# Reading a nanobody interface, swap by swap

The target is a peptidoglycan-binding domain-containing protein from Nocardiopsaceae: MVGLKLNDTGERVKYLQELLTFAGFPPGAIDGVYGARTADAVLDCRRSEGSNATSGNSITGAAAKQILTAFVRRVPR

The starting binder is a nanobody (VHH): QVQLQESGGGLVQAGGSLRLSCAASGITSEVRSMAWYRQTPGKQRERIAIIYSGGNTNYVDSVKGRFTISRDDAKNTMYLQMNSLIPEDTAVYYCNLRAYLGYSSEEFWGRGTQVTVSS

Co-folded model of the target and the binder:
Amino acid sequence: MVGLKLNDTGERVKYLQELLTFAGFPPGAIDGVYGARTADAVLDCRRSEGSNATSGNSITGAAAKQILTAFVRRVPR
Amino acid sequence: QVQLQESGGGLVQAGGSLRLSCAASGITSEVRSMAWYRQTPGKQRERIAIIYSGGNTNYVDSVKGRFTISRDDAKNTMYLQMNSLIPEDTAVYYCNLRAYLGYSSEEFWGRGTQVTVSS
């Protein structure tokens, strides 16, 4: 999912949206479109993990780590 | 039109507790997050607690362990339980709501409620 960015489309974006939804940051429909809602959910997820990010417009390595960490927190033990 | 109304503020002795409420009405879109901010004169408004749509929460260090944000989705109401209050908690407390509007977000604010903590 690293390298995905605003306006990207496709199955990799759907996967990102599924991860965000499970992590507690649903971006709306899982439509495979990296729109403003997906960007907002990315930003919120990163901020919830302590990031100083100001934008969710792209998936950096740091963003991917933070999203996966938030996802793992939601997995039942 | 989204409207936010805070209640539960007032005067309280140090060491006491208050529960703030924020009732939201007119919501026609999906809520992204709700938060509590506070402001003292001459300072920037500070976000102190946030609850995201999925239920995750975050707090600034100065209130961790003393304040608890929660939400009742059936009533569209958010709460802030404030325990072990100290005079430094004296401020105007604002309810904040961010909602999705189509492909963008909108932000809404309440009018604020005064909390005064005396020694």
């Amino acid at each position: 999912m690293v390298g995905l960015k605003l306006n990207d489309t496709g199955e990799r974006v759907k996967y990102l949206q599924e991860l965000l939804t499970f992590a507690g940051f649903p971006p709306g429909a899982i439509d495979g479109v990296y729109g403003a809602r997906t960007a907002d959910a990315v930003l919120d997820c990163r901020r919830s993990e302590g990031s100083n990010a100001t934008s969710g417009n792209s998936i950096t390595g740091a963003a991917a780590k933070q999203i996966l960490t938030a996802f793992v927190r939601r997995v039942p033990r | 039109q989204v409207q936010l109304q805070e209640s539960g503020g007032g005067l309280v002795q140090a060491g006491g507790s208050l529960r703030l409420s924020c009732a939201a009405s007119g919501i026609t879109s999906e809520v992204r997050s709700m938060a509590w901010y506070r402001q003292t004169p001459g300072k920037q408004r500070e976000r102190i607690a946030i609850i995201y749509s999925g239920g995750n929460t975050n707090y600034v260090d100065s209130v961790k362990g003393r304040f608890t944000i929660s939400r009742d989705d059936a009533k569209n109401t958010m709460y802030l339980q404030m325990n072990s209050l100290i005079p430094e908690d004296t401020a105007v407390y604002y309810c904040n709501l961010r909602a999705y509007l189509g492909y963008s977000s909108e932000e809404f604010w309440g009018r604020g409620t005064q909390v005064t903590v005396s020694s």

The site includes the target's A23, A36, R37, D40, L43, D44, R47, S48 and R74, all in helices, and its G24, F25, P26 and G50 in loops. The nanobody approaches with its three binding loops, CDR1, CDR2 and CDR3. Numbering runs sequentially along each chain and follows no antibody scheme.

Every structure and outcome here comes from computation, with nothing measured at the bench. Each candidate makes one swap in the binder and is compared with the incumbent, the best design so far, which is initially the starting sequence.

## The CDR3 rim and the CDR2 contacts

Is Y to M at position 103 predicted to enhance affinity, reduce it or be neutral? Neutral, so the incumbent stays. The binder's Y103, in CDR3, only grazes the target's A36 and R37, and methionine grazes A36 alone. The aromatic ring seems to contribute little that a flexible, nonpolar side chain cannot match.

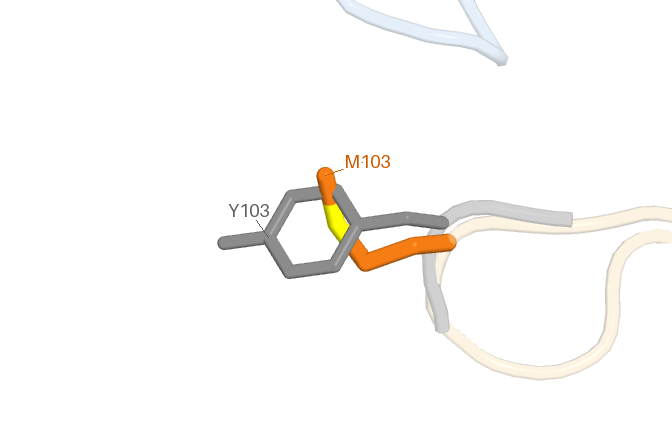
Y to M at position 103, with the old side chain in gray and the new one in orange; target residues, blue in these close-ups, are too distant to appear here. Only one of the repeated predictions is pictured each time, with dashes for its possible hydrogen bonds; the text follows the consensus of the predictions, so the two can differ.

Would G to D at position 54 strengthen the modelled grip on the target? No, it weakens it greatly, and the swap is dropped. In CDR2, G54 makes a backbone-to-backbone hydrogen bond with the target's G24, and its backbone also bonds to the target's R74. With aspartate, no reliable pose emerges. An acid near R74 might look attractive, but such a close backbone approach may leave no room for a side chain.

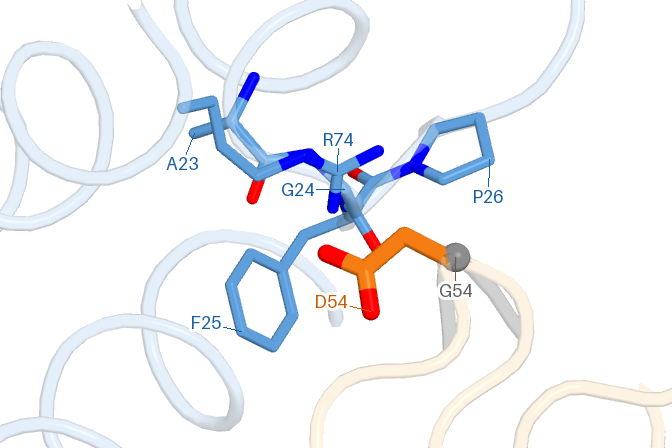
G to D at position 54, overlaid on the incumbent's pose, with the target's A23, G24, F25, P26 and R74.

Does Y to S at position 52 favor or disfavor predicted binding? It strongly disfavors it, and tyrosine stays. This CDR2 residue rests against the target's F25, D44 and S48, spanning loop and helix. The serine candidate cannot be placed with confidence. Serine keeps a hydroxyl but gives up the broad ring, which probably supplies the packing surface.

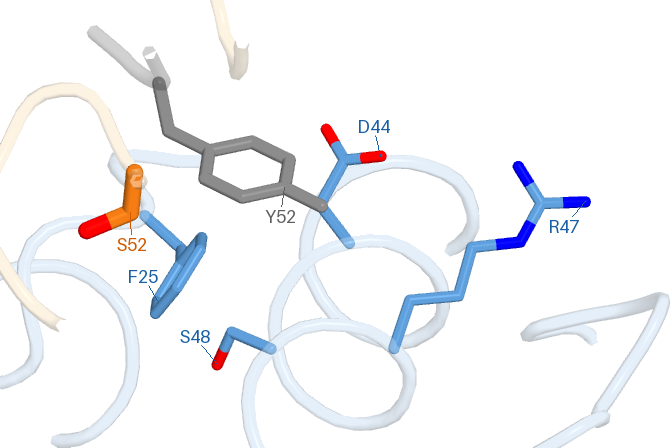
Y to S at position 52, with the target's F25, D44, R47 and S48.

Does G to Y at position 54 make the nanobody a weaker binder in the prediction? Yes, far weaker, so the incumbent stands. Glycine's backbone bonds to the target's G24 and R74 give way to an uncertain pose. An acid and an aromatic now fare alike, which suggests that the position needs glycine's small size or its unusual backbone freedom.

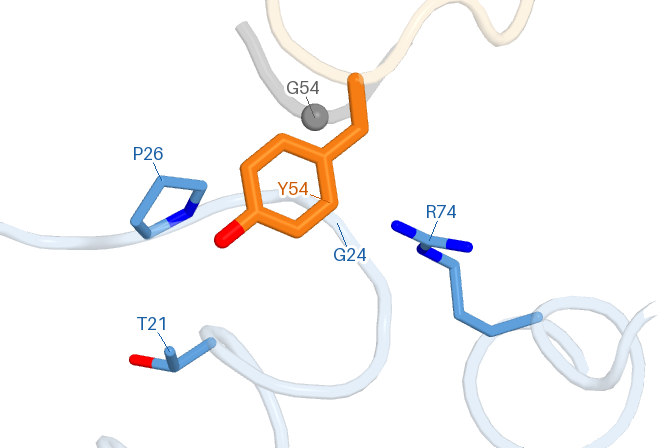
G to Y at position 54, with the target's T21, G24, P26 and R74.

## Around the target's R37, D40 and D44

Does R to K at position 32 undermine the incumbent's predicted binding? Yes, severely, and it is set aside. R32, in CDR1, lies against the target's D40 and forms salt bridges with both D40 and D44. Lysine keeps the positive charge yet yields no dependable pose. Arginine's flat, branched tip can donate hydrogen bonds over a wide span, and may reach both acids in a way that lysine's single amino group cannot.

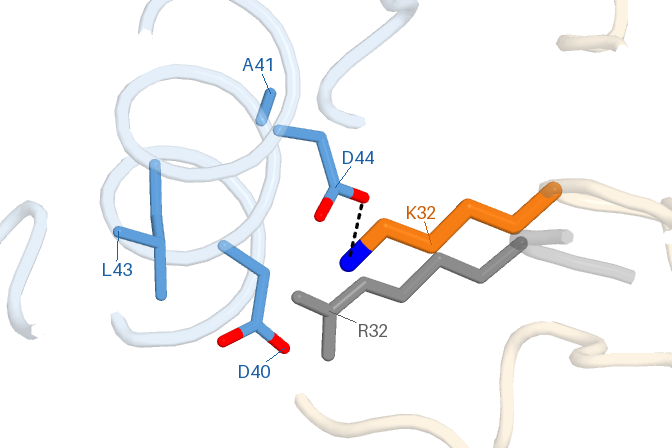
R to K at position 32, with the target's D40, A41, L43 and D44.

What is the expected effect of G to T at position 102? It is expected to diminish binding, so glycine remains. This CDR3 residue only brushes the target's R37, and the threonine candidate has no settled placement. So light a contact does not explain the loss, though a branched side chain could restrict the shape of the loop.

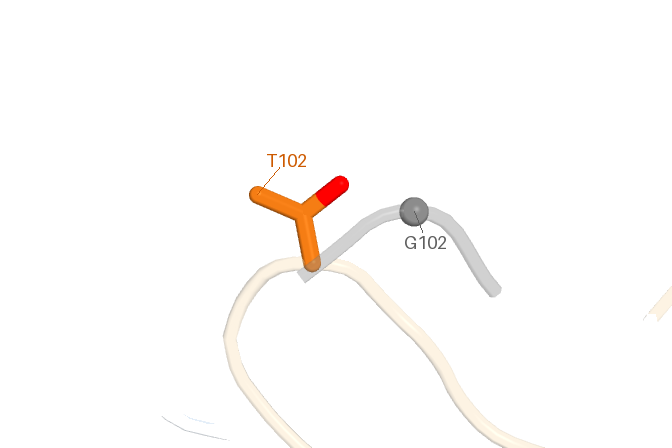
G to T at position 102, overlaid on the incumbent's pose, with no target residue near enough to draw.

How should Y to D at position 103 be classed for predicted affinity? As strongly enhancing, and this candidate becomes the incumbent. Tyrosine skims the target's A36 and R37, while aspartate skims those two and D40. Elsewhere, the binder's S105 loses its hydrogen bond to D40.

These contacts do not account for so large a gain. Methionine made little difference here, so removing the ring is unlikely to be enough. A negative charge may suit the neighborhood of the target's R37, although no salt bridge from D103 appears and the acidic D40 is also close.

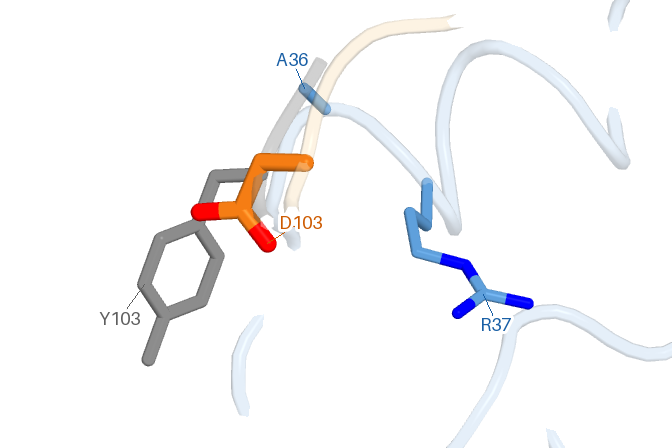
Y to D at position 103, with the target's A36 and R37.

Would S to N at position 33 tighten the predicted hold of this new incumbent? No, it loosens it greatly and is not kept. S33, in CDR1, has no steady contact with the target, whereas asparagine hydrogen-bonds to the target's D44. The binder's R32 also gains packing against D44, and its S105 regains the bond to D40. The added contacts leave the loss unexplained. Perhaps asparagine disturbs how its neighbors engage D44, but in any case an extra hydrogen bond need not improve a design.

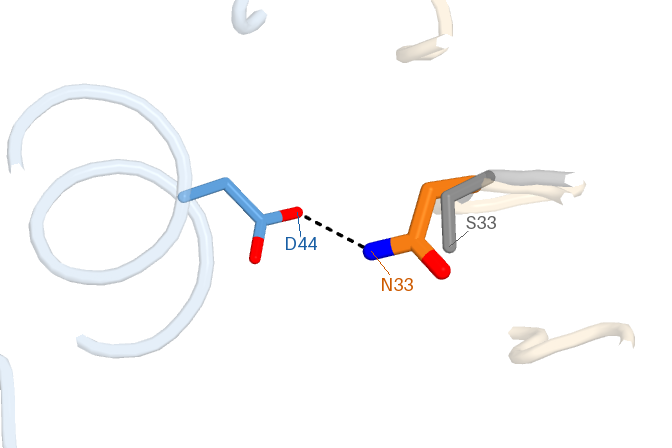
S to N at position 33, with the target's D44.

## Facing the target's F25 and its acidic helix

Is N to D at position 56 favorable or unfavorable for modelled binding? It is very unfavorable, and the incumbent is retained. N56, in CDR2, leans on the target's F25 and hydrogen-bonds to its R74. Aspartate is nearly the same shape and could in principle pair with that arginine, yet no trustworthy pose results. Placing a charge against the nonpolar F25 may be costly, as may losing the amide's ability to donate a hydrogen bond.

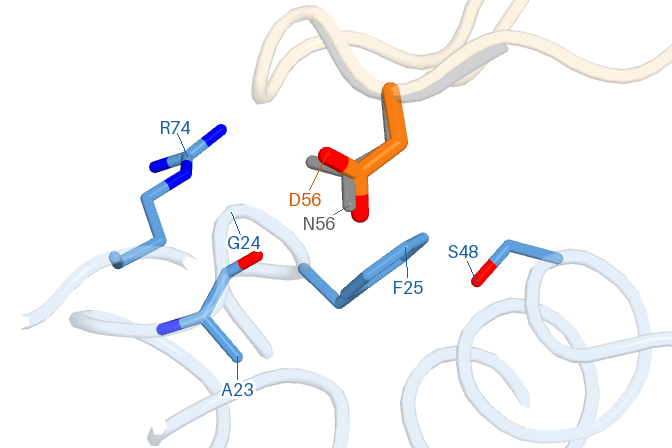
N to D at position 56, overlaid on the incumbent's pose, with the target's A23, G24, F25, S48 and R74.

Does R to T at position 32 give a weaker predicted binder? Yes, much weaker, and arginine stays. Where R32 packs against the target's D40 and pairs with both D40 and D44, threonine leaves the complex poorly defined. Short and uncharged, it can form neither salt bridge and probably lacks the reach for the packing.

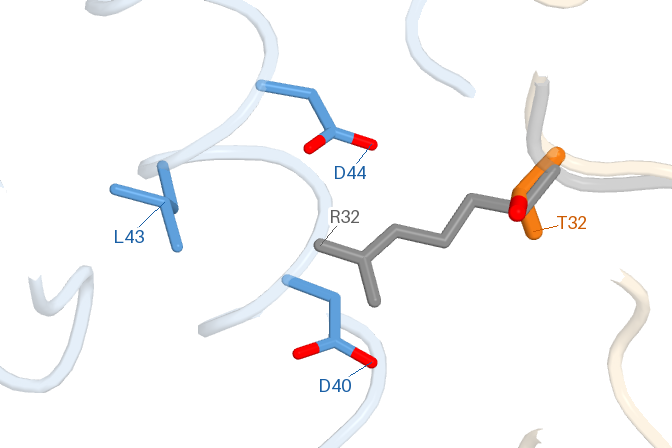
R to T at position 32, overlaid on the incumbent's pose, with the target's D40, L43 and D44.

Does R to K at position 32, now made alongside D103, undercut the incumbent's modelled binding? Yes, by a wide margin, so it is discarded again. Arginine's two salt bridges to the target's D40 and D44 are once more exchanged for an unresolved pose. The same result in two backgrounds supports the inference that geometry matters here as well as charge.

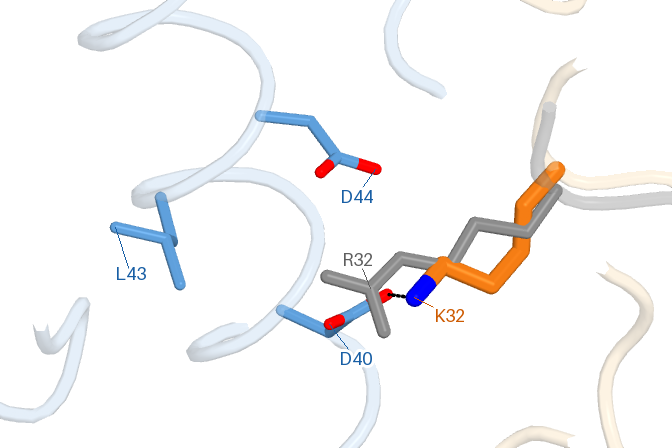
R to K at position 32 in the D103 background, with the target's D40, L43 and D44.

What should we expect from R to Y at position 32? Binding is expected to fall sharply, and the incumbent holds. Tyrosine offers bulk, a flat face and a hydroxyl, but no charge to replace arginine's pairing with the target's D40 and D44, and no convincing pose is found. Together, lysine, threonine and tyrosine suggest that this spot needs arginine's combination of length, charge and a branched tip.

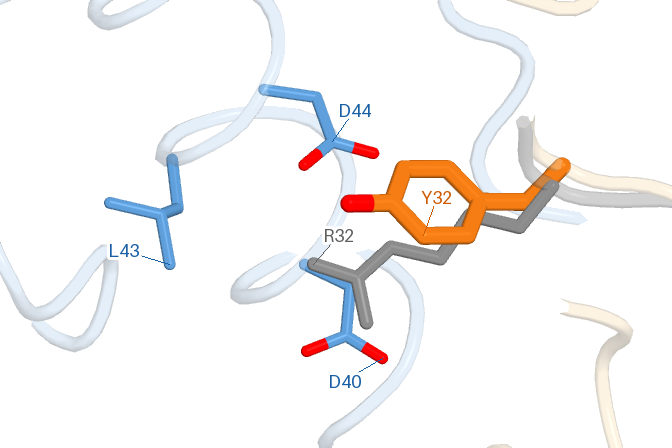
R to Y at position 32, overlaid on the incumbent's pose, with the target's D40, L43 and D44.

Is Y to T at position 52 enhancing, reducing or neutral for computed affinity? Heavily reducing, so it goes no further. The ring that covers the target's F25, D44 and S48 is gone, and the binder's position becomes uncertain. Threonine has one more methyl group than serine, but both seem too small to fill the space that tyrosine occupies.

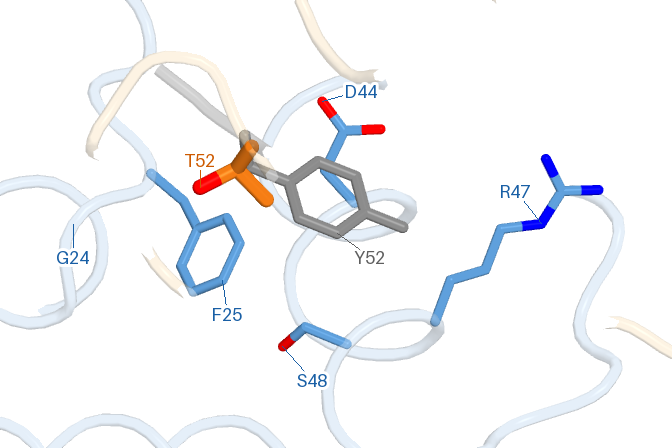
Y to T at position 52, with the target's G24, F25, D44, R47 and S48.

## Beside the main contacts

Would S to A at position 53 firm up the predicted grip? Yes, it strengthens it, and this candidate takes over as the incumbent, with D103 carried along. S53, in CDR2, makes only glancing contact with the target's G24 and P26, while alanine packs against P26. Proline's nonpolar ring plausibly suits a methyl group better than a hydroxyl. Over in CDR3, the binder's Y100 also gains a hydrogen bond to the target's D40, so the benefit may not be purely local.

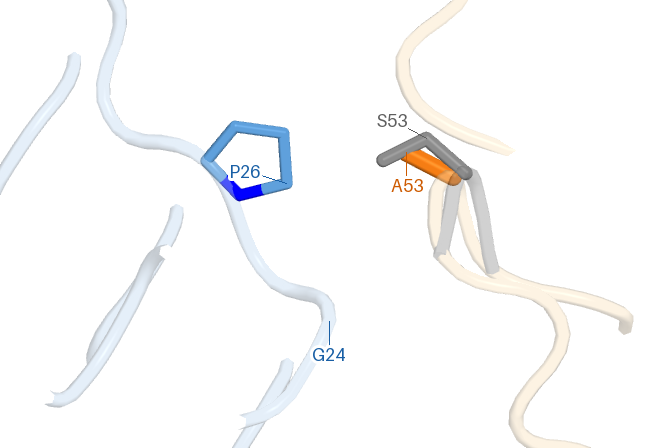
S to A at position 53, with the target's G24 and P26.

Does L to R at position 101 help or hinder binding in the prediction? It hinders it greatly, and leucine is kept. Neither side chain at this CDR3 position touches the target steadily. The effect appears indirect: the binder's Y100 loses its hydrogen bond to the target's D40, while S105 gains one. Arginine may rearrange the loop or bring unwelcome positive charge toward the target's R37, but the contacts do not settle the cause.

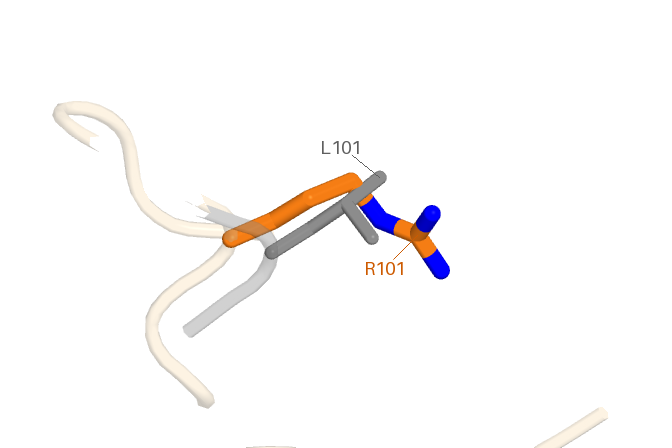
L to R at position 101, with no target residue near enough to draw.

Does S to N at position 33, made with both A53 and D103 present, weaken predicted binding? Yes, it does, and the incumbent is unchanged. Serine again has no steady contact, and asparagine again hydrogen-bonds to the target's D44. The binder's R32 gains packing on D44, and its N58 gains packing on the target's S48. The setback is smaller than with the earlier incumbent, but the new contacts still do not explain it.

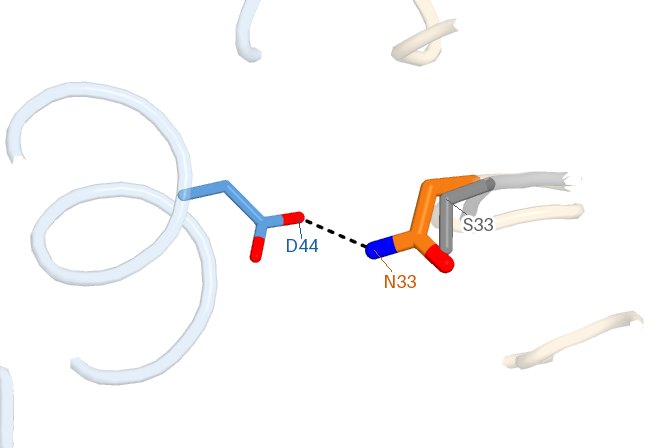
S to N at position 33 in the A53 and D103 background, with the target's D44.

## What this target wants from a binder

The best design overall combines Y to D at position 103 with S to A at position 53. It is predicted to bind far better than the start, with a confidently modelled interface.

Its sequence is: QVQLQESGGGLVQAGGSLRLSCAASGITSEVRSMAWYRQTPGKQRERIAIIYAGGNTNYVDSVKGRFTISRDDAKNTMYLQMNSLIPEDTAVYYCNLRAYLGDSSEEFWGRGTQVTVSS

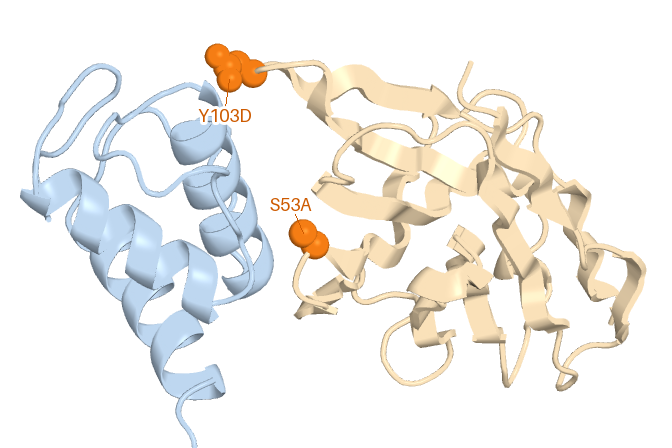
The whole final complex, with the target in pale blue, the binder in pale orange and the side chains that differ from the start as orange spheres.

The predictions favor an interface built on the binder's R32, Y52, G54 and N56. Position 32 wants arginine to bridge the target's D40 and D44, and position 52 wants a broad side chain, here tyrosine, across the target's F25, D44 and S48. Glycine at 54 suits the backbone bond to the target's G24, and a neutral amide at 56 suits its F25 and R74. Around these, the predictions favor a small nonpolar alanine at 53 against the target's P26, and aspartate at 103 near its R37.

Other contacts are present but untested by any swap. The binder's E30 forms a salt bridge with the target's R37, its N58 bonds to the backbone of the target's S48, and its Y100 packs against the target's R37 and D40 while bonding to D40. The binder's framework R47 remains close to the target's own R47, a pairing of like charges whose cost is unknown.

The predictions argue against replacing the binder's R32, even with lysine, shrinking Y52, adding a side chain at 54 or putting an acid at 56. They also disfavor asparagine at 33, arginine at 101 and threonine at 102, even though the original residues there have little or no contact with the target.